The starting design was a 76-residue minibinder that laid its β-strands against a DUF7221 family queuine tRNA-ribosyltransferase-like protein from Streptomyces. Every structure and effect described here was computed, not measured.

Target: MRFYLTTHKKHWLRETAVPLFLKSEHLAGAVKRLRAIGRYAVDSGGFSELQRHGRWTRTPRQYVEDLRRIWEHVGPYDWAAGQDWMCEDLIIHGGTAGPLTFVGTHLSVAEHHRRTVHNFLELRSMAPELRIIPTLQG

Starting binder: GERLEEEQRERPVTLDGEPVTKLIARVIKRDADGNVVASLQGTLYYRDDFSVVRAVASESEDATDDVPVEGYAFVD

The two are predicted to dock like this:
């Protein structure tokens, strides 16, 4: 088992070999001198997407473009998360948890599963060379 | 210059009456005077079958400590 440390700050990639887990949105604008010295994995940012918008606002094509740019500029990653639809109660129904407000998707768990599988298949079709991993919850 | 301290440790613990493994991964950046200028830490509690019971992450340079981990620990 390998534990990937979650961070919002991409500078750790060139400073530590401890495995890291970073959102694609934080890496997509990566430029020169941001080369990973250790292992890392890419988070699609689905939690924040569904929390804030109740849906995916980035298309599979846009995400693949980001993933290819990250591979080129930051380096090979161990894997990337799919654009999944989490099934947590707050994600689906909305509400608050501390400072966070969840708008809710207001869809069934079955619909979340269907969309997650559909998005994974679309991503795999567009980018068979990338190790995109389906992440189902619920 | 700046220096990094990296640590990863595992030990058995009891969490809410359940025996689990506590894993701590930590990175601390210090300046030349020894002051902490940035840190990153993750704590994972998992069962013998590697199912995760609890995961906590914190990062000092930017924000709120104890941010929920959104990613996965992975099995080989």
């Amino acid at each position: 088992m390998r534990f990937y440390l979650t961070t919002h700050k991409k500078h750790w990639l060139r400073e530590t070999a401890v495995p890291l887990f970073l959102k694609s949105e934080h890496l997509a604008g990566a430029v020169k001198r941001l080369r990973a010295i250790g292992r890392y994995a890419v988070d699609s940012g689905g939690f924040s997407e569904l929390q804030r918008h109740g849906r995916w606002t980035r298309t599979p094509r846009q995400y693949v473009e980001d993933l290819r740019r990250i591979w080129e500029h930051v380096g090979p990653y161990d894997w990337a998360a799919g654009q999944d639809w989490m099934c947590e109660d707050l994600i689906i129904h909305g509400g608050t948890a501390g400072p966070l407000t969840f708008v809710g998707t207001h869809l069934s768990v079955a619909e979340h599963h269907r969309r997650t599988v559909h998005n994974f298949l679309e991503l795999r079709s567009m980018a068979p060379e990338l190790r995109i991993i389906p992440t189902l919850q619920g | 210059g700046e220096r990094l301290e990296e640590e990863q440790r595992e030990r058995p613990v009891t969490l809410d009456g359940e025996p689990v493994t506590k894993l701590i991964a930590r990175v601390i950046k210090r300046d030349a005077d020894g002051n902490v200028v940035a840190s990153l830490q993750g704590t994972l509690y998992y069962r013998d079958d590697f199912s995760v019971v609890r995961a906590v992450a914190s990062e000092s340079e930017d924000a709120t400590d104890d941010v929920p981990v959104e990613g996965y620990a992975f099995v080989d």

Binder Leu23, Ala25 and Leu44 covered target Phe3, while Val27, Ala38 and Leu40 surrounded target Trp12. Binder Glu6, Glu59 and Glu61 supplied hydrogen bonds, Lys29 formed a salt bridge with target Glu15, and Phe74 paired its backbone with target Arg2. Each candidate carried binder replacements made on the running best, initially this design, and was compared with it.

With Glu6→Arg + Glu59→Phe, the binder was predicted to grip the target far worse. No reliable pose emerged. Glu6 had hydrogen-bonded to target Thr16, and Glu59 to target Thr7 and Trp12. Neither new side chain accepts hydrogen bonds as a carboxylate does, a plausible cause.

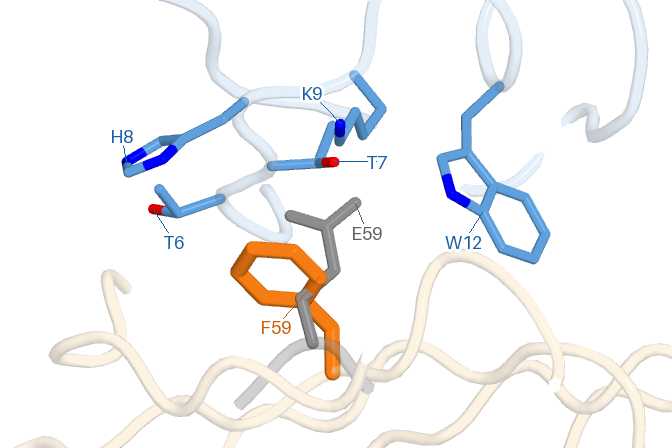
Glu59→Phe near target Thr7, Lys9 and Trp12, with the old side chain gray, the new one orange and target residues blue. Dashes in these pictures mark polar contacts in a single prediction; only those that persist from model to model count as bonds in the text.

With Leu40→Phe + Phe74→Asp, predicted affinity fell sharply. The complex could not be placed with confidence. Leu40 had rested on target Leu5, Thr7 and Trp12, and Phe74 on target Tyr4, Trp79 and Ile133, so crowding the first patch or charging the second could be responsible.

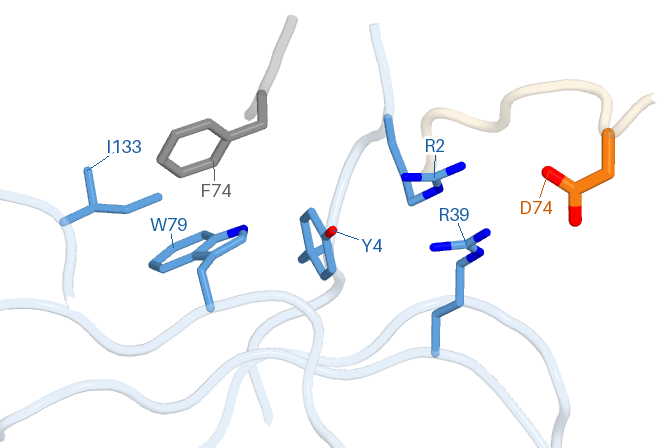
Phe74→Asp, overlaid on the earlier pose, near target Tyr4, Trp79 and Ile133.

On this prediction, Gly42→Leu + Val69→Gln would make binding much weaker. The pose became uncertain. Val69 had no regular target contact, but Gly42 grazed target Phe3 and Leu5, where a side chain may not fit.

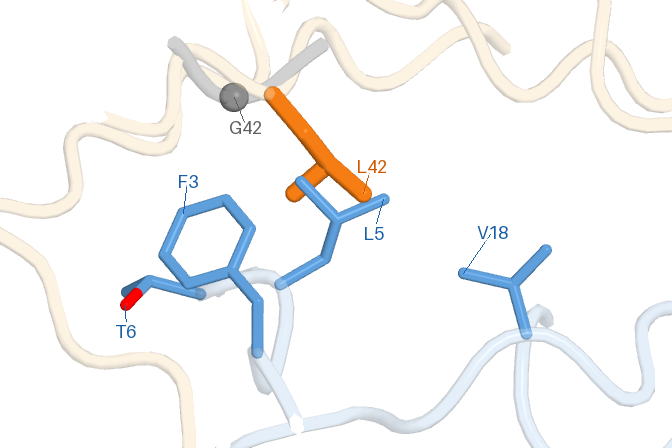
Gly42→Leu, overlaid on the earlier pose, near target Phe3 and Leu5.

Checked in silico, Thr43→Ile + Leu44→Val looked like an upgrade, and became the running best. Val44 still lay against target Phe3, while position 43 lost its faint touch there. These contacts did not explain the gain, though both new residues generally suit β-strands.

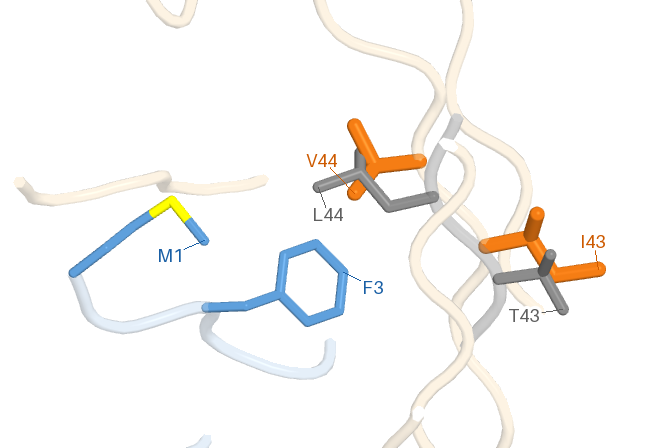
Thr43→Ile + Leu44→Val near target Met1 and Phe3.

Under Leu4→Arg + Ala73→Met, computed affinity went down. Arg4 hydrogen-bonded to the backbone of target Glu15 but gave up leucine's contact with target Thr16. Ala73, which in the running best paired with the backbone of target Tyr4 and touched Phe21 and Trp79, gave way to a methionine that only brushed the target. Those losses may have outweighed the new bond.

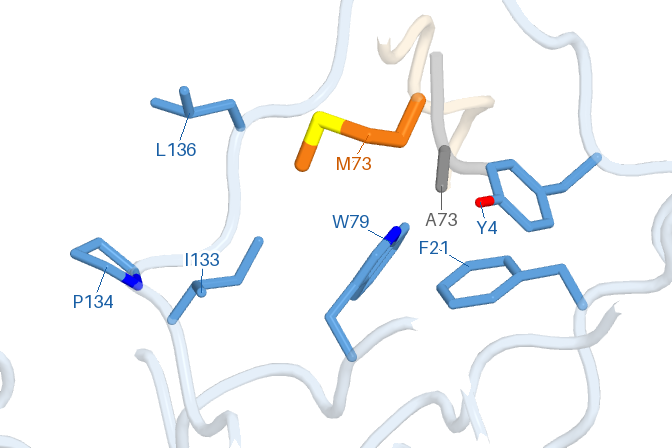
Ala73→Met near target Tyr4, Phe21 and Trp79.

With Glu6→Lys + Phe74→Trp, the modelled grip was worse. Lys6 still touched target Val18 but lost the hydrogen bond to Thr16, a possible cause. The ring at 74 moved from target Met1 and Phe3 to Tyr4 and Trp79, and binder Lys29 and Glu61 each lost a contact.

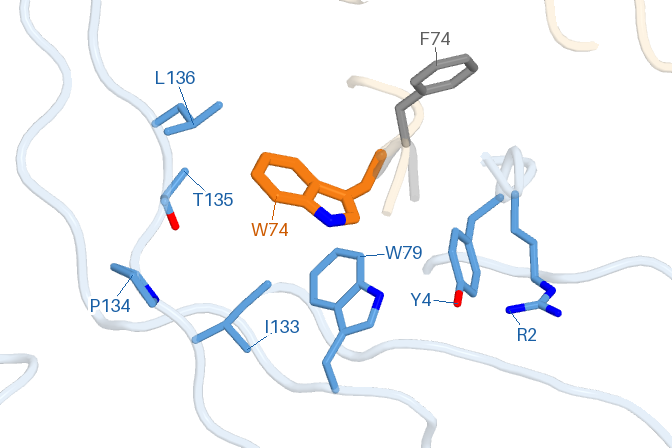
Phe74→Trp near target Tyr4 and Trp79.

With Leu40→Ile + Tyr72→Arg, predicted affinity rose, giving a new running best. Ile40 kept target Leu5 and Trp12, and position 72 moved from target Phe3 to Phe21, an aromatic surface that can suit arginine's long, flat-ended side chain. Binder Glu59 also reached target His8, and Asp76 reached target Arg2. Neither replacement could be credited alone.

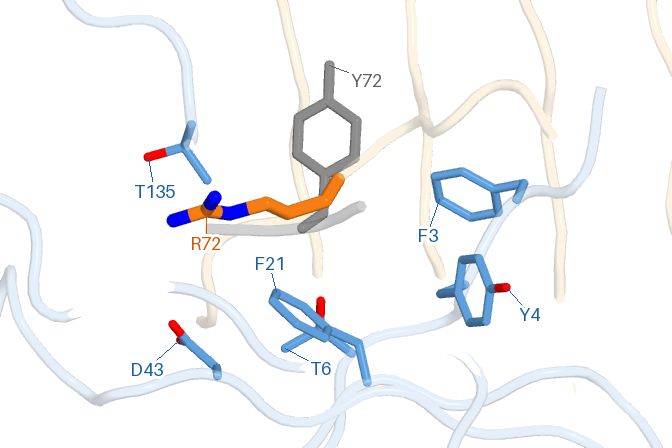
Tyr72→Arg near target Phe3 and Phe21.

Gly71→Thr + Arg72→Val would, by prediction, leave binding about the same, so the pair was not kept. Val72 lay on target Phe3 instead of Phe21, and Thr71 skimmed target Thr6 and Phe21. Binder Glu70 gained a salt bridge to target Lys23 while Asp76 lost one to target Arg2, perhaps an even trade.

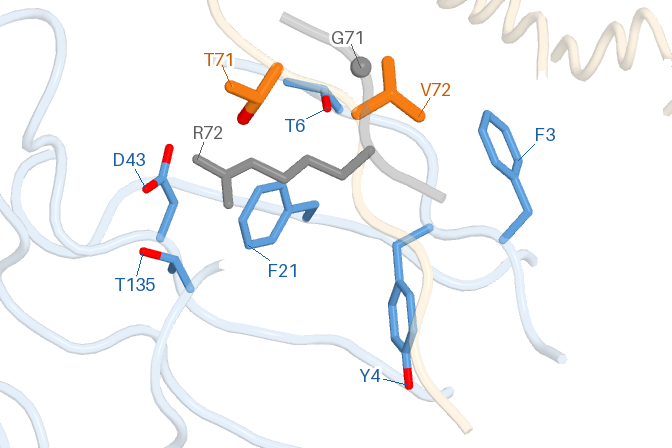
Gly71→Thr + Arg72→Val near target Phe3, Thr6 and Phe21.

In silico, Leu4→Arg + Leu23→Glu looked like a severe downgrade. No dependable pose remained. Leu4 had touched target Glu15 and Thr16, and Leu23 had covered target Phe3. Arg4 had appeared earlier with a smaller loss, casting suspicion on the charge placed against that ring.

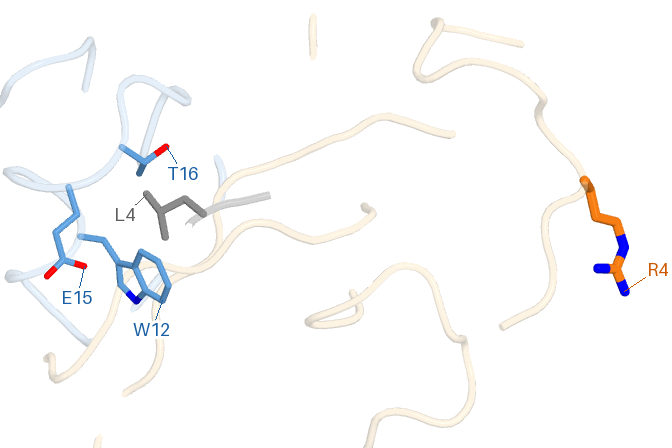
Leu4→Arg, overlaid on the earlier pose, near target Glu15 and Thr16.

Under Glu61→Tyr + Ala73→Trp, predicted affinity held roughly steady, and the running best stood. Position 61 traded a hydrogen bond to target His11 for one to Trp12, and Trp73 spread from target Phe3 onto Tyr4 and Leu5. Lost contacts with target His8 and Arg2 may have offset the added packing.

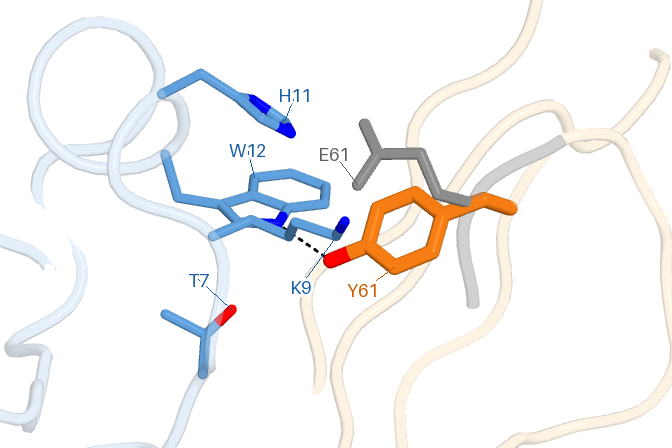
Glu61→Tyr near target Lys9, His11 and Trp12.

With Val27→Ala + Ala63→Gly, the binder was predicted to grip better, and this became the running best. Ala27 kept target Trp12 but released Val18, while loop position 63 stayed off the target. Binder Glu6 and Gln8 gained hydrogen bonds to the backbone of target Ala17, although a few packing contacts disappeared. The smaller side chain at 27 may have let the first strand settle differently.

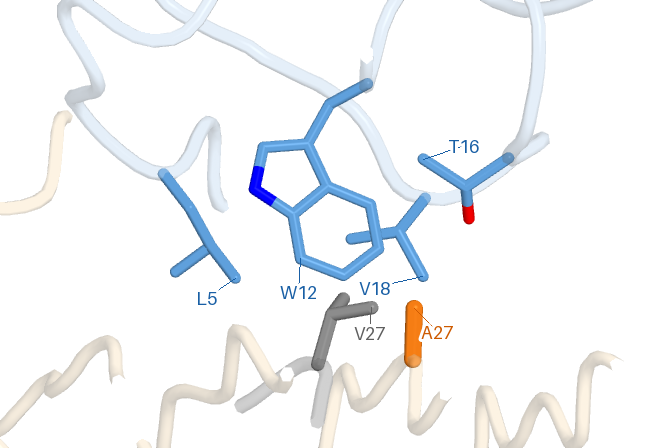
Val27→Ala near target Trp12 and Val18.

With Ala73→Val + Asp76→Glu, computed affinity stayed about where it was, and neither was retained. Val73 added target Phe3 to its Met1 contact. Glu76 kept the salt bridge to target Arg2 and exchanged Arg131 for Arg39, largely preserving the chemistry.

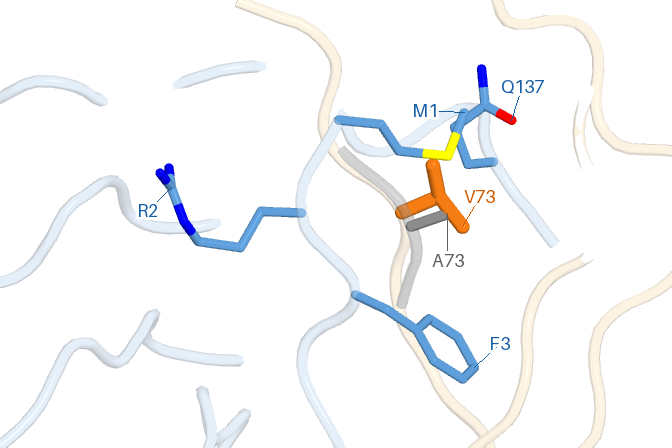
Ala73→Val near target Met1 and Phe3.

On this prediction, Ala25→Glu + Ala27→Pro would weaken binding greatly. The binder found no convincing placement. Ala25 had lain near target Leu5 and Val18, an unwelcoming setting for a charge, and Ala27 against target Trp12. Proline, lacking a backbone NH, may also have disrupted the strand.

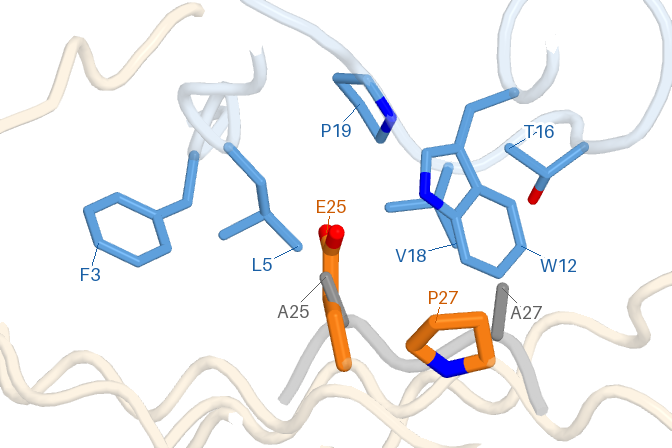
Ala25→Glu + Ala27→Pro, overlaid on the earlier pose, near target Leu5, Trp12 and Val18.

Gly42→Val + Arg72→Phe looked like a major downgrade in silico. The pose was unresolved. Arg72 had paired with the backbone of target Tyr4 and leaned on Phe21 and Trp79. Since tyrosine and valine had been accommodated at 72, crowding at 42 beside target Phe3 and Leu5 seemed the likelier cause.

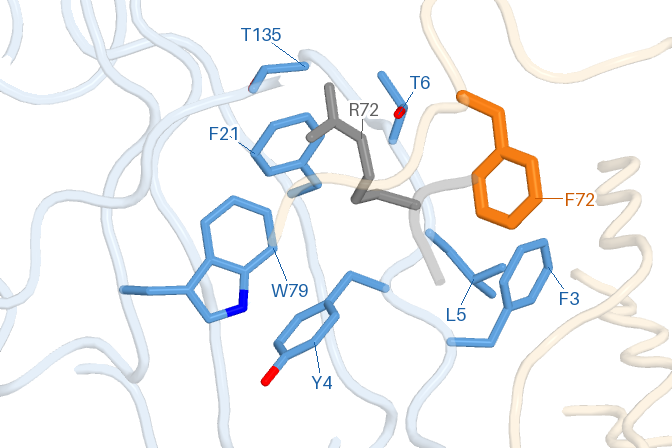
Arg72→Phe, overlaid on the earlier pose, near target Tyr4, Phe21 and Trp79.

Under Glu59→Arg + Glu61→Arg, modelled affinity dropped steeply. No trustworthy pose survived. The glutamates had hydrogen-bonded to target Thr7, Trp12 and His11, and two positive charges beside target Lys9 would probably be repelled.

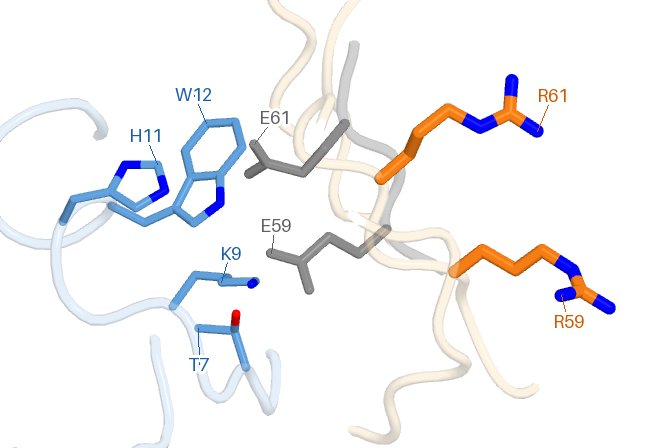
Glu59→Arg + Glu61→Arg near target Thr7, Lys9, His11 and Trp12.

With Glu10→Trp + Ala73→Tyr, the predicted grip was far worse. Position 10 still only grazed target Met1, and Tyr73 added target Phe3. However, binder Glu6, Leu23 and Ala55 lost contacts with target Thr16, Met1 and Phe3, respectively. Bulk at 73 alone was an unconvincing explanation, since tryptophan had been tolerated there.

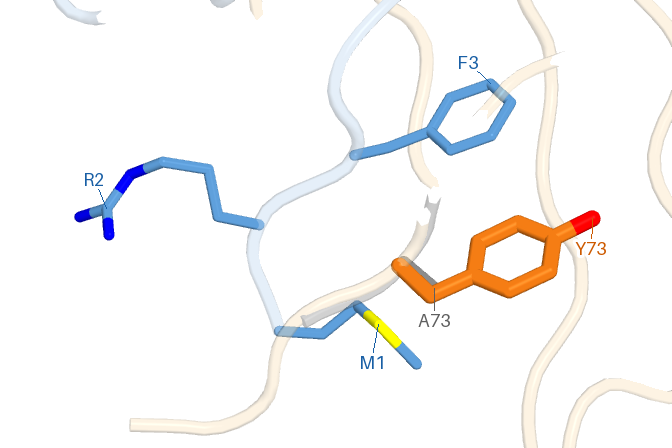
Ala73→Tyr near target Met1 and Phe3.

With Glu70→Lys + Asp76→Ser, predicted affinity scarcely moved, and the running best remained. Position 70 bonded to target Thr6 through its backbone, which lysine preserved. Ser76 lost the salt bridges to target Arg2 and Arg131, suggesting that they contributed little.

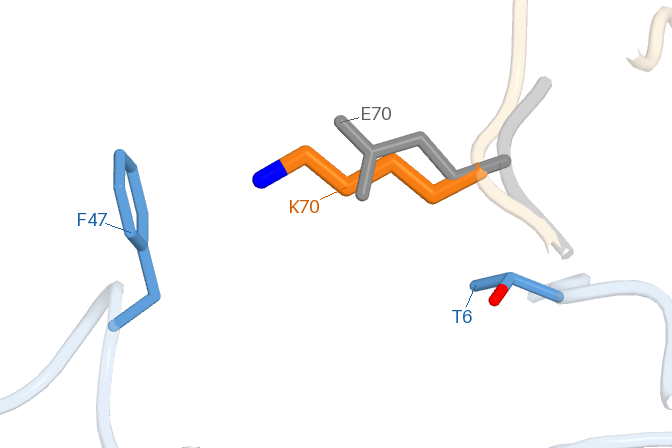
Glu70→Lys near target Thr6.

Val44→Leu + Val75→Pro would make binding stronger on this prediction, and both were carried forward. The restored leucine reached target Met1 as well as Phe3, while Pro75 eased away from Met1. Each swap at 44 had accompanied a gain, so the partner replacements or the changed surroundings may have mattered more.

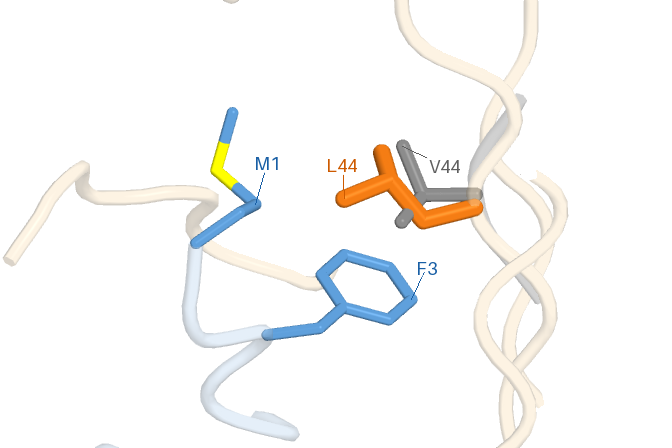
Val44→Leu near target Met1 and Phe3.

Checked in silico, Glu6→Phe + Ala73→Asn looked like a large downgrade and was dropped. The pose lost its definition. Ala73 had only skimmed target Met1, Arg2 and Phe3, whereas Glu6 had hydrogen-bonded to target Thr16 and the Ala17 backbone, bonds a phenyl ring cannot make.

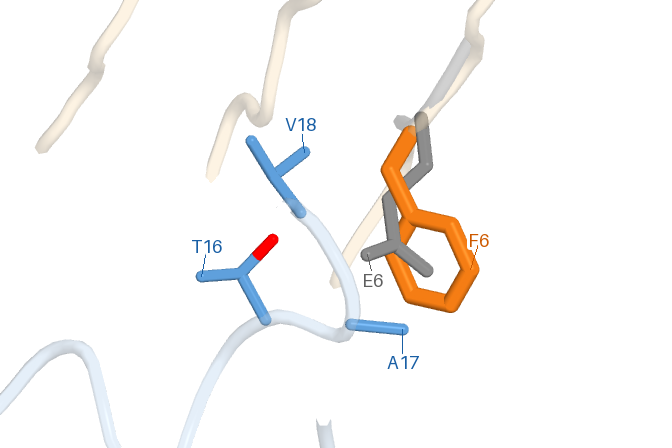
Glu6→Phe near target Thr16, Ala17 and Val18.

The best design overall carried Val27→Ala + Leu40→Ile + Thr43→Ile + Ala63→Gly + Tyr72→Arg + Val75→Pro. It had a confidently modelled interface and was predicted to bind far better than the start.

Final binder: GERLEEEQRERPVTLDGEPVTKLIARAIKRDADGNVVASIQGILYYRDDFSVVRAVASESEDGTDDVPVEGRAFPD

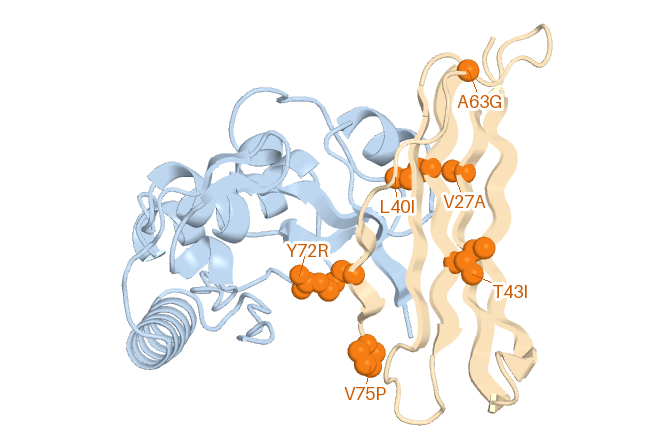
The final complex, with the target pale blue, the binder pale orange and side chains that differ from the start as orange spheres.

For this target, the predictions favored a nonpolar binder face: Leu23, leucine or valine at 44, Tyr46, Phe50 and Ala55 over target Met1 and Phe3, and compact Ala27, Ala38 and Ile40 around target Trp12. They favored hydrogen-bond acceptors at the rim, with Glu6 facing target Thr16 and Ala17, Glu59 facing target Thr7 and Trp12, and glutamate or tyrosine at 61. Binder positions 70, 72 and 74 paired their backbones with target Thr6, Tyr4 and Arg2, with Arg72 and Phe74 covering nearby aromatic rings, while the charges at 70 and 76 appeared dispensable.

Because replacements came in pairs, individual blame remained an inference. The predictions argued against enlarging Gly42, putting acids at 23, 25 or 74, placing proline at 27, replacing Glu6 or Glu59, and bringing positive charge toward target Lys9.